The starting design is a 63-residue helical minibinder against NsrR, a gammaproteobacterial transcriptional repressor.

Target sequence: MKLTTYTDFGLRALMYLASMPYGQRTSVGEIATHYDISRNHMVKVVAQLVGLGYIHAVRGKGGGIELGKPAAEINIGQVIRALESNLSGIDCNSPGCKLIKICKLQAALKVGMEAFLTAMEDFTLADLVSNRGEIIAILGIPAE

Starting binder: DPMSDKEFIEFLEELFEEAAKEIDFSDKERQRFRDIAESGDAKELHNYFMRLLDKYSGFDDDQ

The binder's first and third helices lie against the target helix running through V43, K44, A47 and V50, while its tail reaches target T5, Y6 and F9. Every structure and binding outcome here is a computer prediction, not a measurement. Mutations always refer to the binder, and the starting design is our first lead.

## Design 1

Problem: Binder F59 nestles against target T5, Y6, F9, H41 and K44, while binder D61 touches T4 and hydrogen-bonds to T5. True or false: F59->M with D61->G weakens predicted binding?

Solution: True, greatly. No reliable pose emerges. Losing the ring and carboxylate together may unfasten the tail.

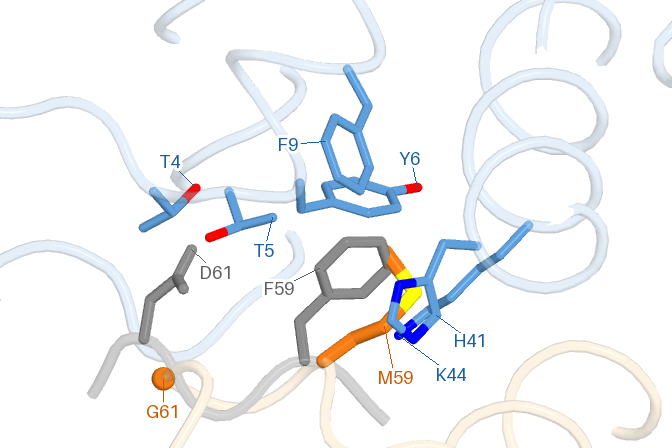
F59->M and D61->G near target T4, T5, Y6, F9, H41 and K44, with old side chains gray, new ones orange and target residues blue. The close-ups each come from a single predicted structure, whose polar contacts are dashed; some don't hold up in repeat predictions, and the text doesn't count them.

## Design 2

Problem: Binder F11 contacts target V46, V50, A57 and I65; binder E18 touches V43 and salt-bridges R39; binder A20 has no steady partner. Do F11->V, E18->M and A20->S make the binder stickier?

Solution: No, it is predicted to be less sticky. Valine loses target V46 and I65, perhaps underfilling that hydrophobic patch. Methionine touches target V28 and V43; serine finds no partner.

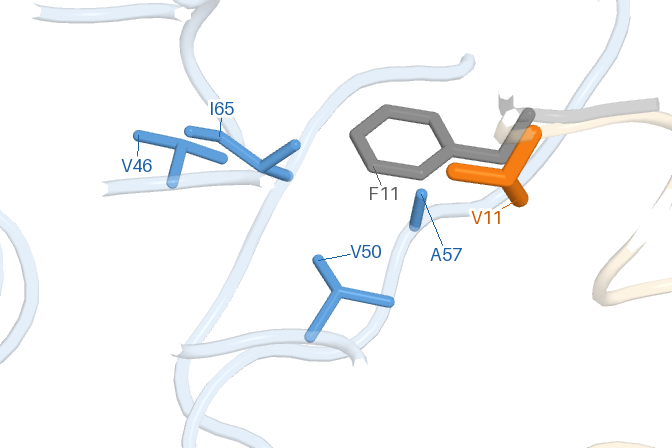
F11->V beside target V46, V50, A57 and I65.

## Design 3

Problem: Binder N47 has no steady target contact, and binder S57 grazes target N40, H41 and K44. Should we expect N47->R with S57->L to boost binding?

Solution: Yes, a large boost is predicted, and this becomes the current lead. Leucine settles against target N40, which binder E22 and I23 release; arginine has no steady partner. Leucine's larger nonpolar surface may help, though the mutations are not separated.

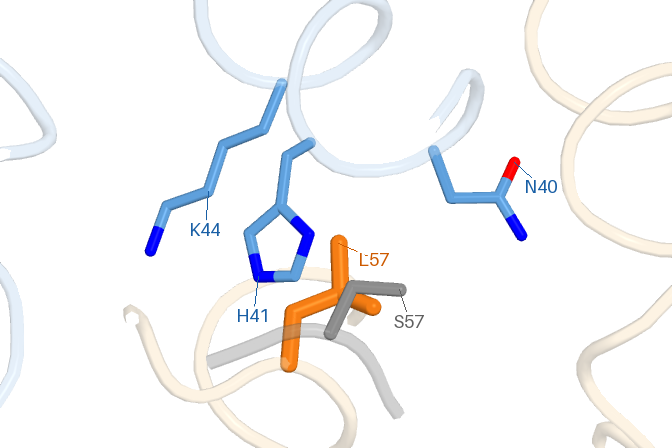
S57->L beside target N40, H41 and K44.

## Design 4

Problem: Binder L15 rests on target V43 and A47, binder E18 now skims R39, N40 and V43, and binder M50 meets K44, A47 and Q48. Does combining L15->F, E18->Q and M50->W enhance affinity?

Solution: No, predicted affinity is sharply diminished, with no dependable pose. The bulky rings may crowd the target helix.

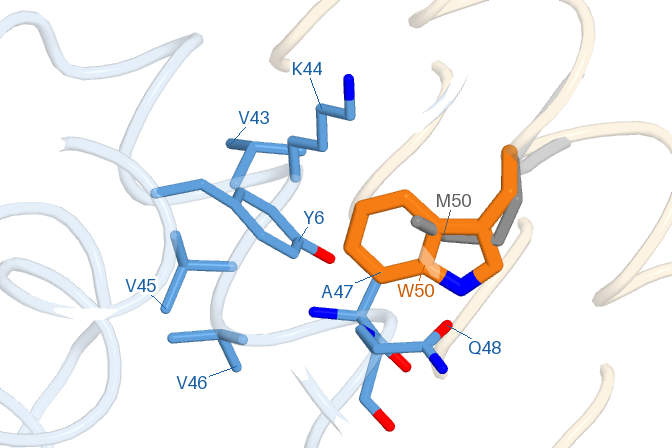
M50->W, overlaid on the lead's pose, with target Y6 and V43 through Q48.

## Design 5

Problem: Binder L53 touches target K44, and binder L57 touches N40. Is L53->I with L57->A an upgrade or a downgrade?

Solution: A steep predicted downgrade. Isoleucine keeps target K44, while alanine trades side-chain packing for a backbone hydrogen bond to H41. Binder F11 also loses target V46. The smaller side chain may leave a gap.

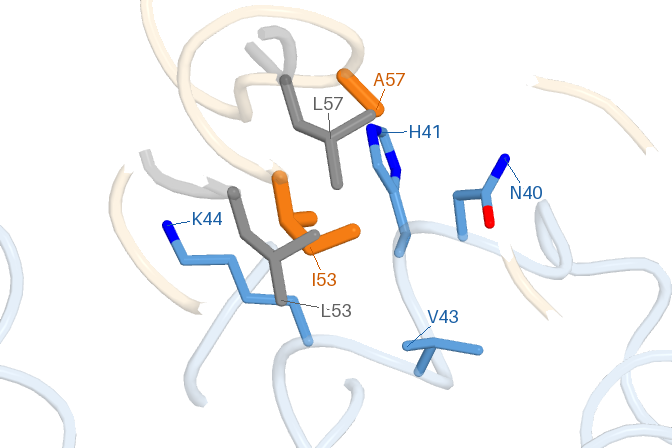
L53->I and L57->A near target N40, H41, V43 and K44.

## Design 6

Problem: Binder A19 brushes target N40. Binder H46 hydrogen-bonds to target A47's backbone and touches Q48 and G51, while binder D54 salt-bridges K44. How do A19->D, H46->S and D54->P fare against the current lead?

Solution: They are predicted to underperform badly, yielding no trustworthy pose. Proline removes the salt-bridging charge and could distort the helix, while serine may be too short to replace histidine.

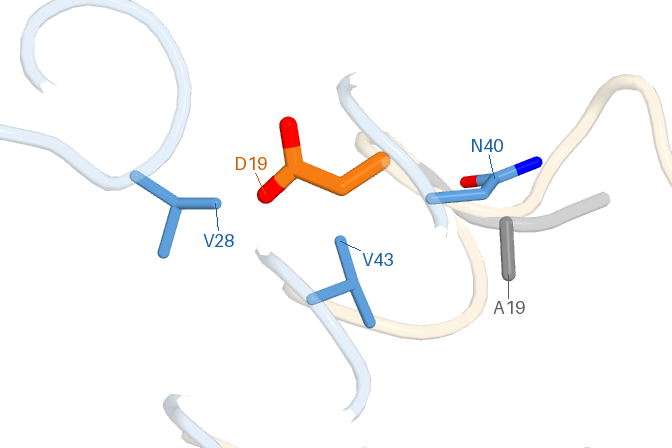
A19->D, overlaid on the lead's pose, with target V28, N40 and V43.

## Design 7

Problem: Binder M50 contacts target K44, A47 and Q48; binder F59 contacts T5, Y6, F9, H41, K44 and V45. True or false: M50->F with F59->N weakens predicted binding?

Solution: True, by a wide margin. The new phenylalanine reaches target Y6 but loses A47, and asparagine holds no steady contact. A small polar group probably cannot replace the tail's ring.

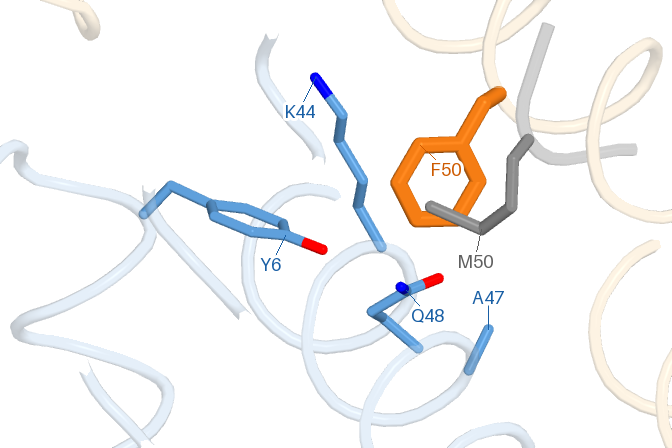
M50->F beside target Y6, K44, A47 and Q48.

## Design 8

Problem: Binder E18 sits lightly against target R39, N40 and V43. Does E18->M alone make the binder stickier?

Solution: Yes, it is predicted to be stickier and becomes the current lead. Methionine lies against target V28, R39 and V43, where a flexible nonpolar chain likely suits the valines and arginine's hydrocarbon stem. Design 2's decline therefore probably came from its other mutations.

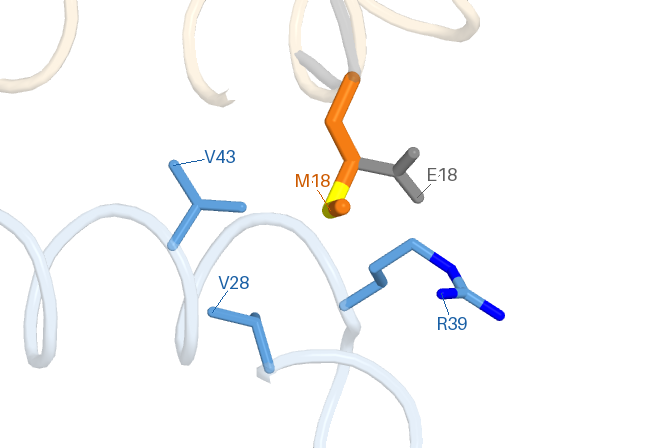
E18->M beside target V28, R39 and V43.

## Design 9

Problem: Binder D1 makes a backbone hydrogen bond to target H56, binder L15 covers V43 and A47, and binder D62 has no steady partner. Should we expect D1->R, L15->D and D62->M to boost binding?

Solution: No, expect a severe decline, with no credible pose. Burying aspartate's charge against nonpolar residues is a plausible cause.

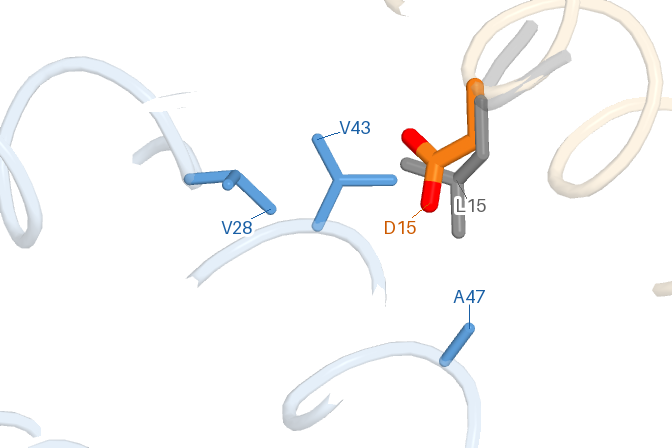
L15->D near target V28, V43 and A47.

## Design 10

Problem: Binder F8 leans on target V50 and G51, and binder L15 on V43 and A47. Does F8->Y with L15->K enhance affinity?

Solution: No, predicted affinity falls heavily and the pose is uncertain. Lysine may suit this greasy spot as poorly as aspartate, though tyrosine could contribute.

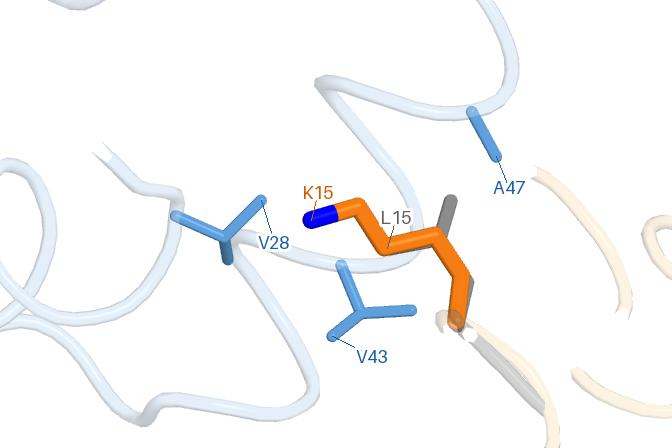
L15->K, overlaid on the lead's pose, with target V28, V43 and A47.

## Design 11

Problem: Binder E10 salt-bridges target R59, binder F11 covers V46, V50, A57 and I65, and binder G58's backbone hydrogen-bonds to H41. Are E10->I, F11->M and G58->P together an upgrade or a downgrade?

Solution: A major predicted downgrade. Isoleucine touches target R59 without the salt bridge, and proline, lacking a backbone NH, only grazes H41 and K44. Methionine loses target V46 and I65, as valine did, suggesting the ring is needed to reach them.

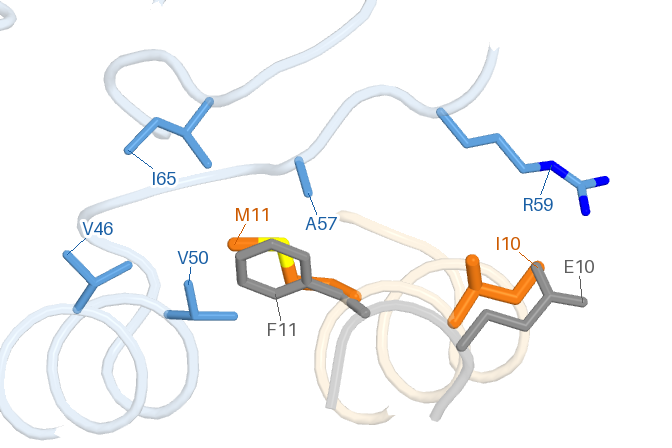
F11->M and E10->I with target V46, V50, A57, R59 and I65.

## Design 12

Problem: Binder M18 contacts target V28, R39 and V43; binder L57 now contacts N40, H41 and K44. How does M18->E with L57->D compare with the current lead?

Solution: It is predicted to underperform greatly, despite glutamate salt-bridging target R39 and aspartate salt-bridging K44. Undoing design 8 probably explains only part of the drop, so both positions seem to prefer nonpolar packing to charge pairing.

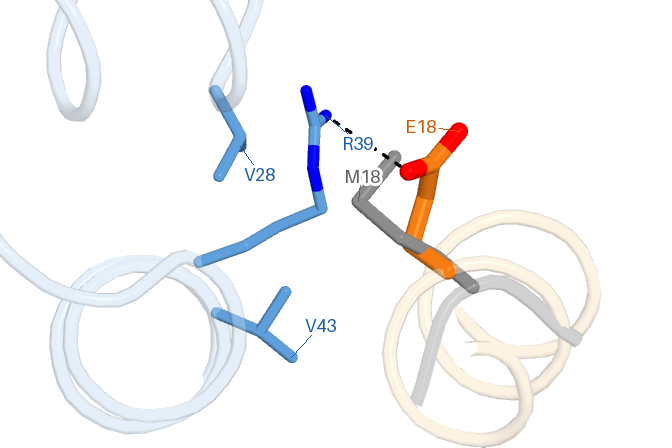
M18->E beside target V28, R39 and V43.

## Design 13

Problem: Binder L15 meets target V43 and A47, while binder H46 touches G51 and hydrogen-bonds to A47's backbone. True or false: L15->V with H46->F weakens predicted binding?

Solution: True, drastically, and no convincing pose remains. Valine may reach too little surface, and phenylalanine cannot supply histidine's hydrogen bond.

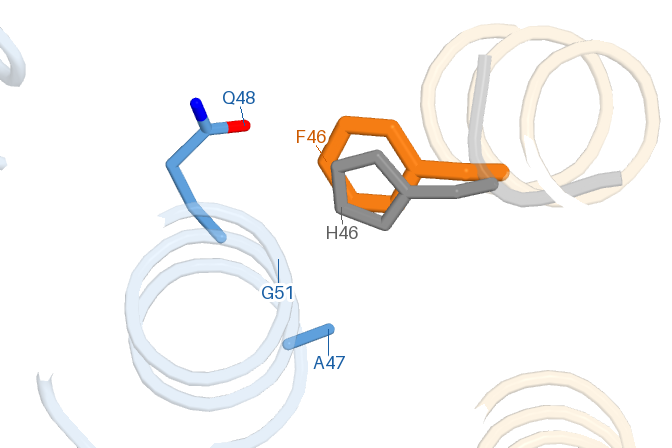
H46->F near target A47, Q48 and G51.

## Design 14

Problem: Binder E22 brushes target N40, binder H46 engages A47 and G51, and binder L57 lies along N40, H41 and K44. Do E22->A, H46->Y and L57->D make the binder stickier?

Solution: No, it is predicted to be far less sticky, without a reliable pose. Tyrosine may be too long to reproduce histidine's bond, though L57->D is already suspect.

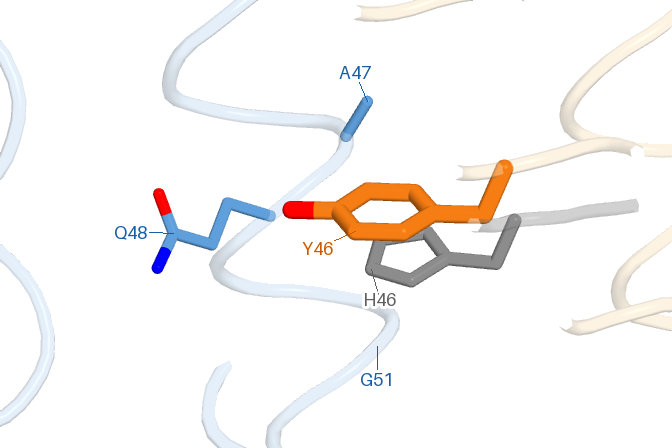
H46->Y near target A47, Q48 and G51.

## Design 15

Problem: Binder F8 touches target V50 and G51, binder E22 skims N40, and binder D60 has no steady partner. Should we expect F8->M, E22->D and D60->G to boost binding?

Solution: Yes, a boost is predicted, making this the current lead. Methionine keeps target V50, aspartate still skims N40, and glycine stays free. Binder F59 regains target V45, perhaps through a more flexible tail, but no mutation can be singled out.

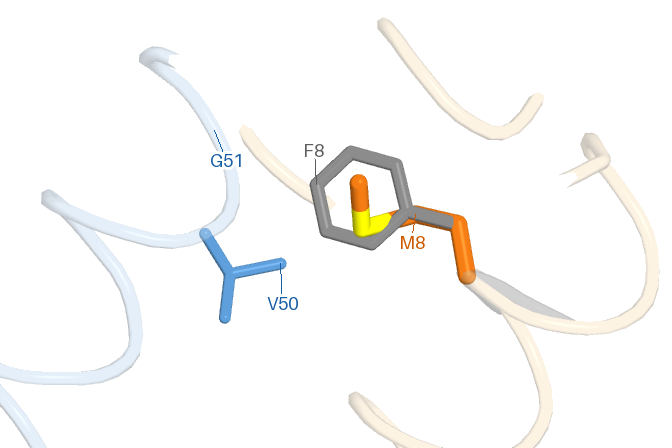
F8->M beside target V50 and G51.

## Design 16

Problem: Binder D22 makes only glancing contact with target N40. Does D22->Y enhance affinity?

Solution: No, predicted affinity is greatly diminished. Tyrosine also just grazes target N40, so the contacts do not explain the drop.

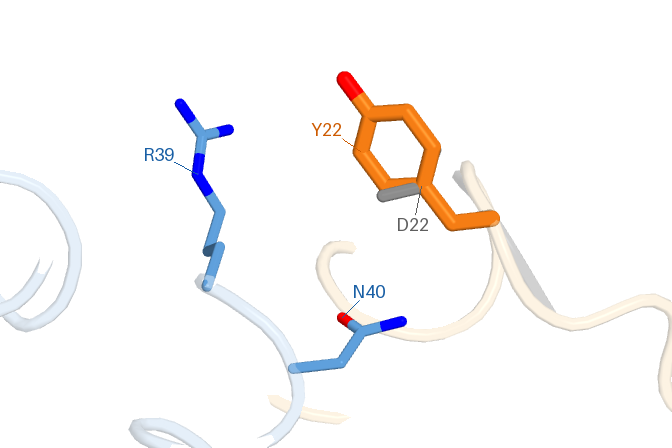
D22->Y near target R39 and N40.

## What NsrR wants

Design 15 is the best overall, predicted to bind far better than the start with a confidently modelled interface. It carries F8->M, E18->M, E22->D, N47->R, S57->L and D60->G.

Final binder: DPMSDKEMIEFLEELFEMAAKDIDFSDKERQRFRDIAESGDAKELHRYFMRLLDKYLGFGDDQ

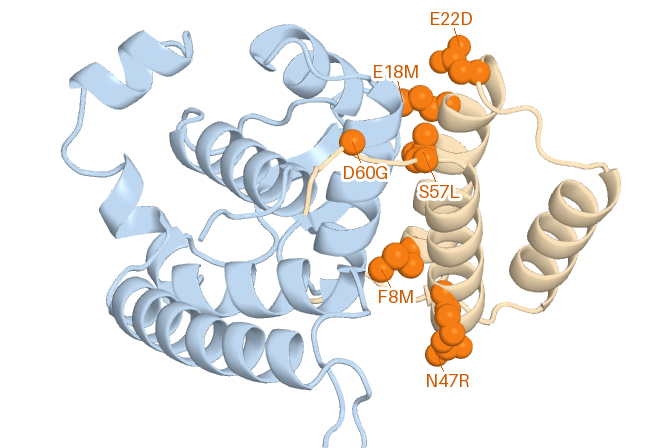
The final complex, with the target pale blue, the binder pale orange and side chains changed from the start as orange spheres.

The predictions favor well-fitted nonpolar side chains: binder F11 reaching target V46 and I65, binder L15 on V43 and A47, binder M18 by V28, and binder M50 and L57 along the target helix. In the tail, they favor binder F59's ring against target Y6 and F9.

Around this core, the favored designs keep binder H46, G58 and D61 hydrogen-bonded to target A47, H41 and T5, and binder E10 and D54 paired with target R59 and K44.

The predictions argue against charge at binder positions 15, 18 and 57, shrinking the rings at 11 and 59, enlarging 15 or 50, replacing H46, proline at 54 or 58, and tyrosine at 22. Only the preference for methionine at 18 and the penalty for tyrosine at 22 come from single mutations; the rest is inferred from combinations.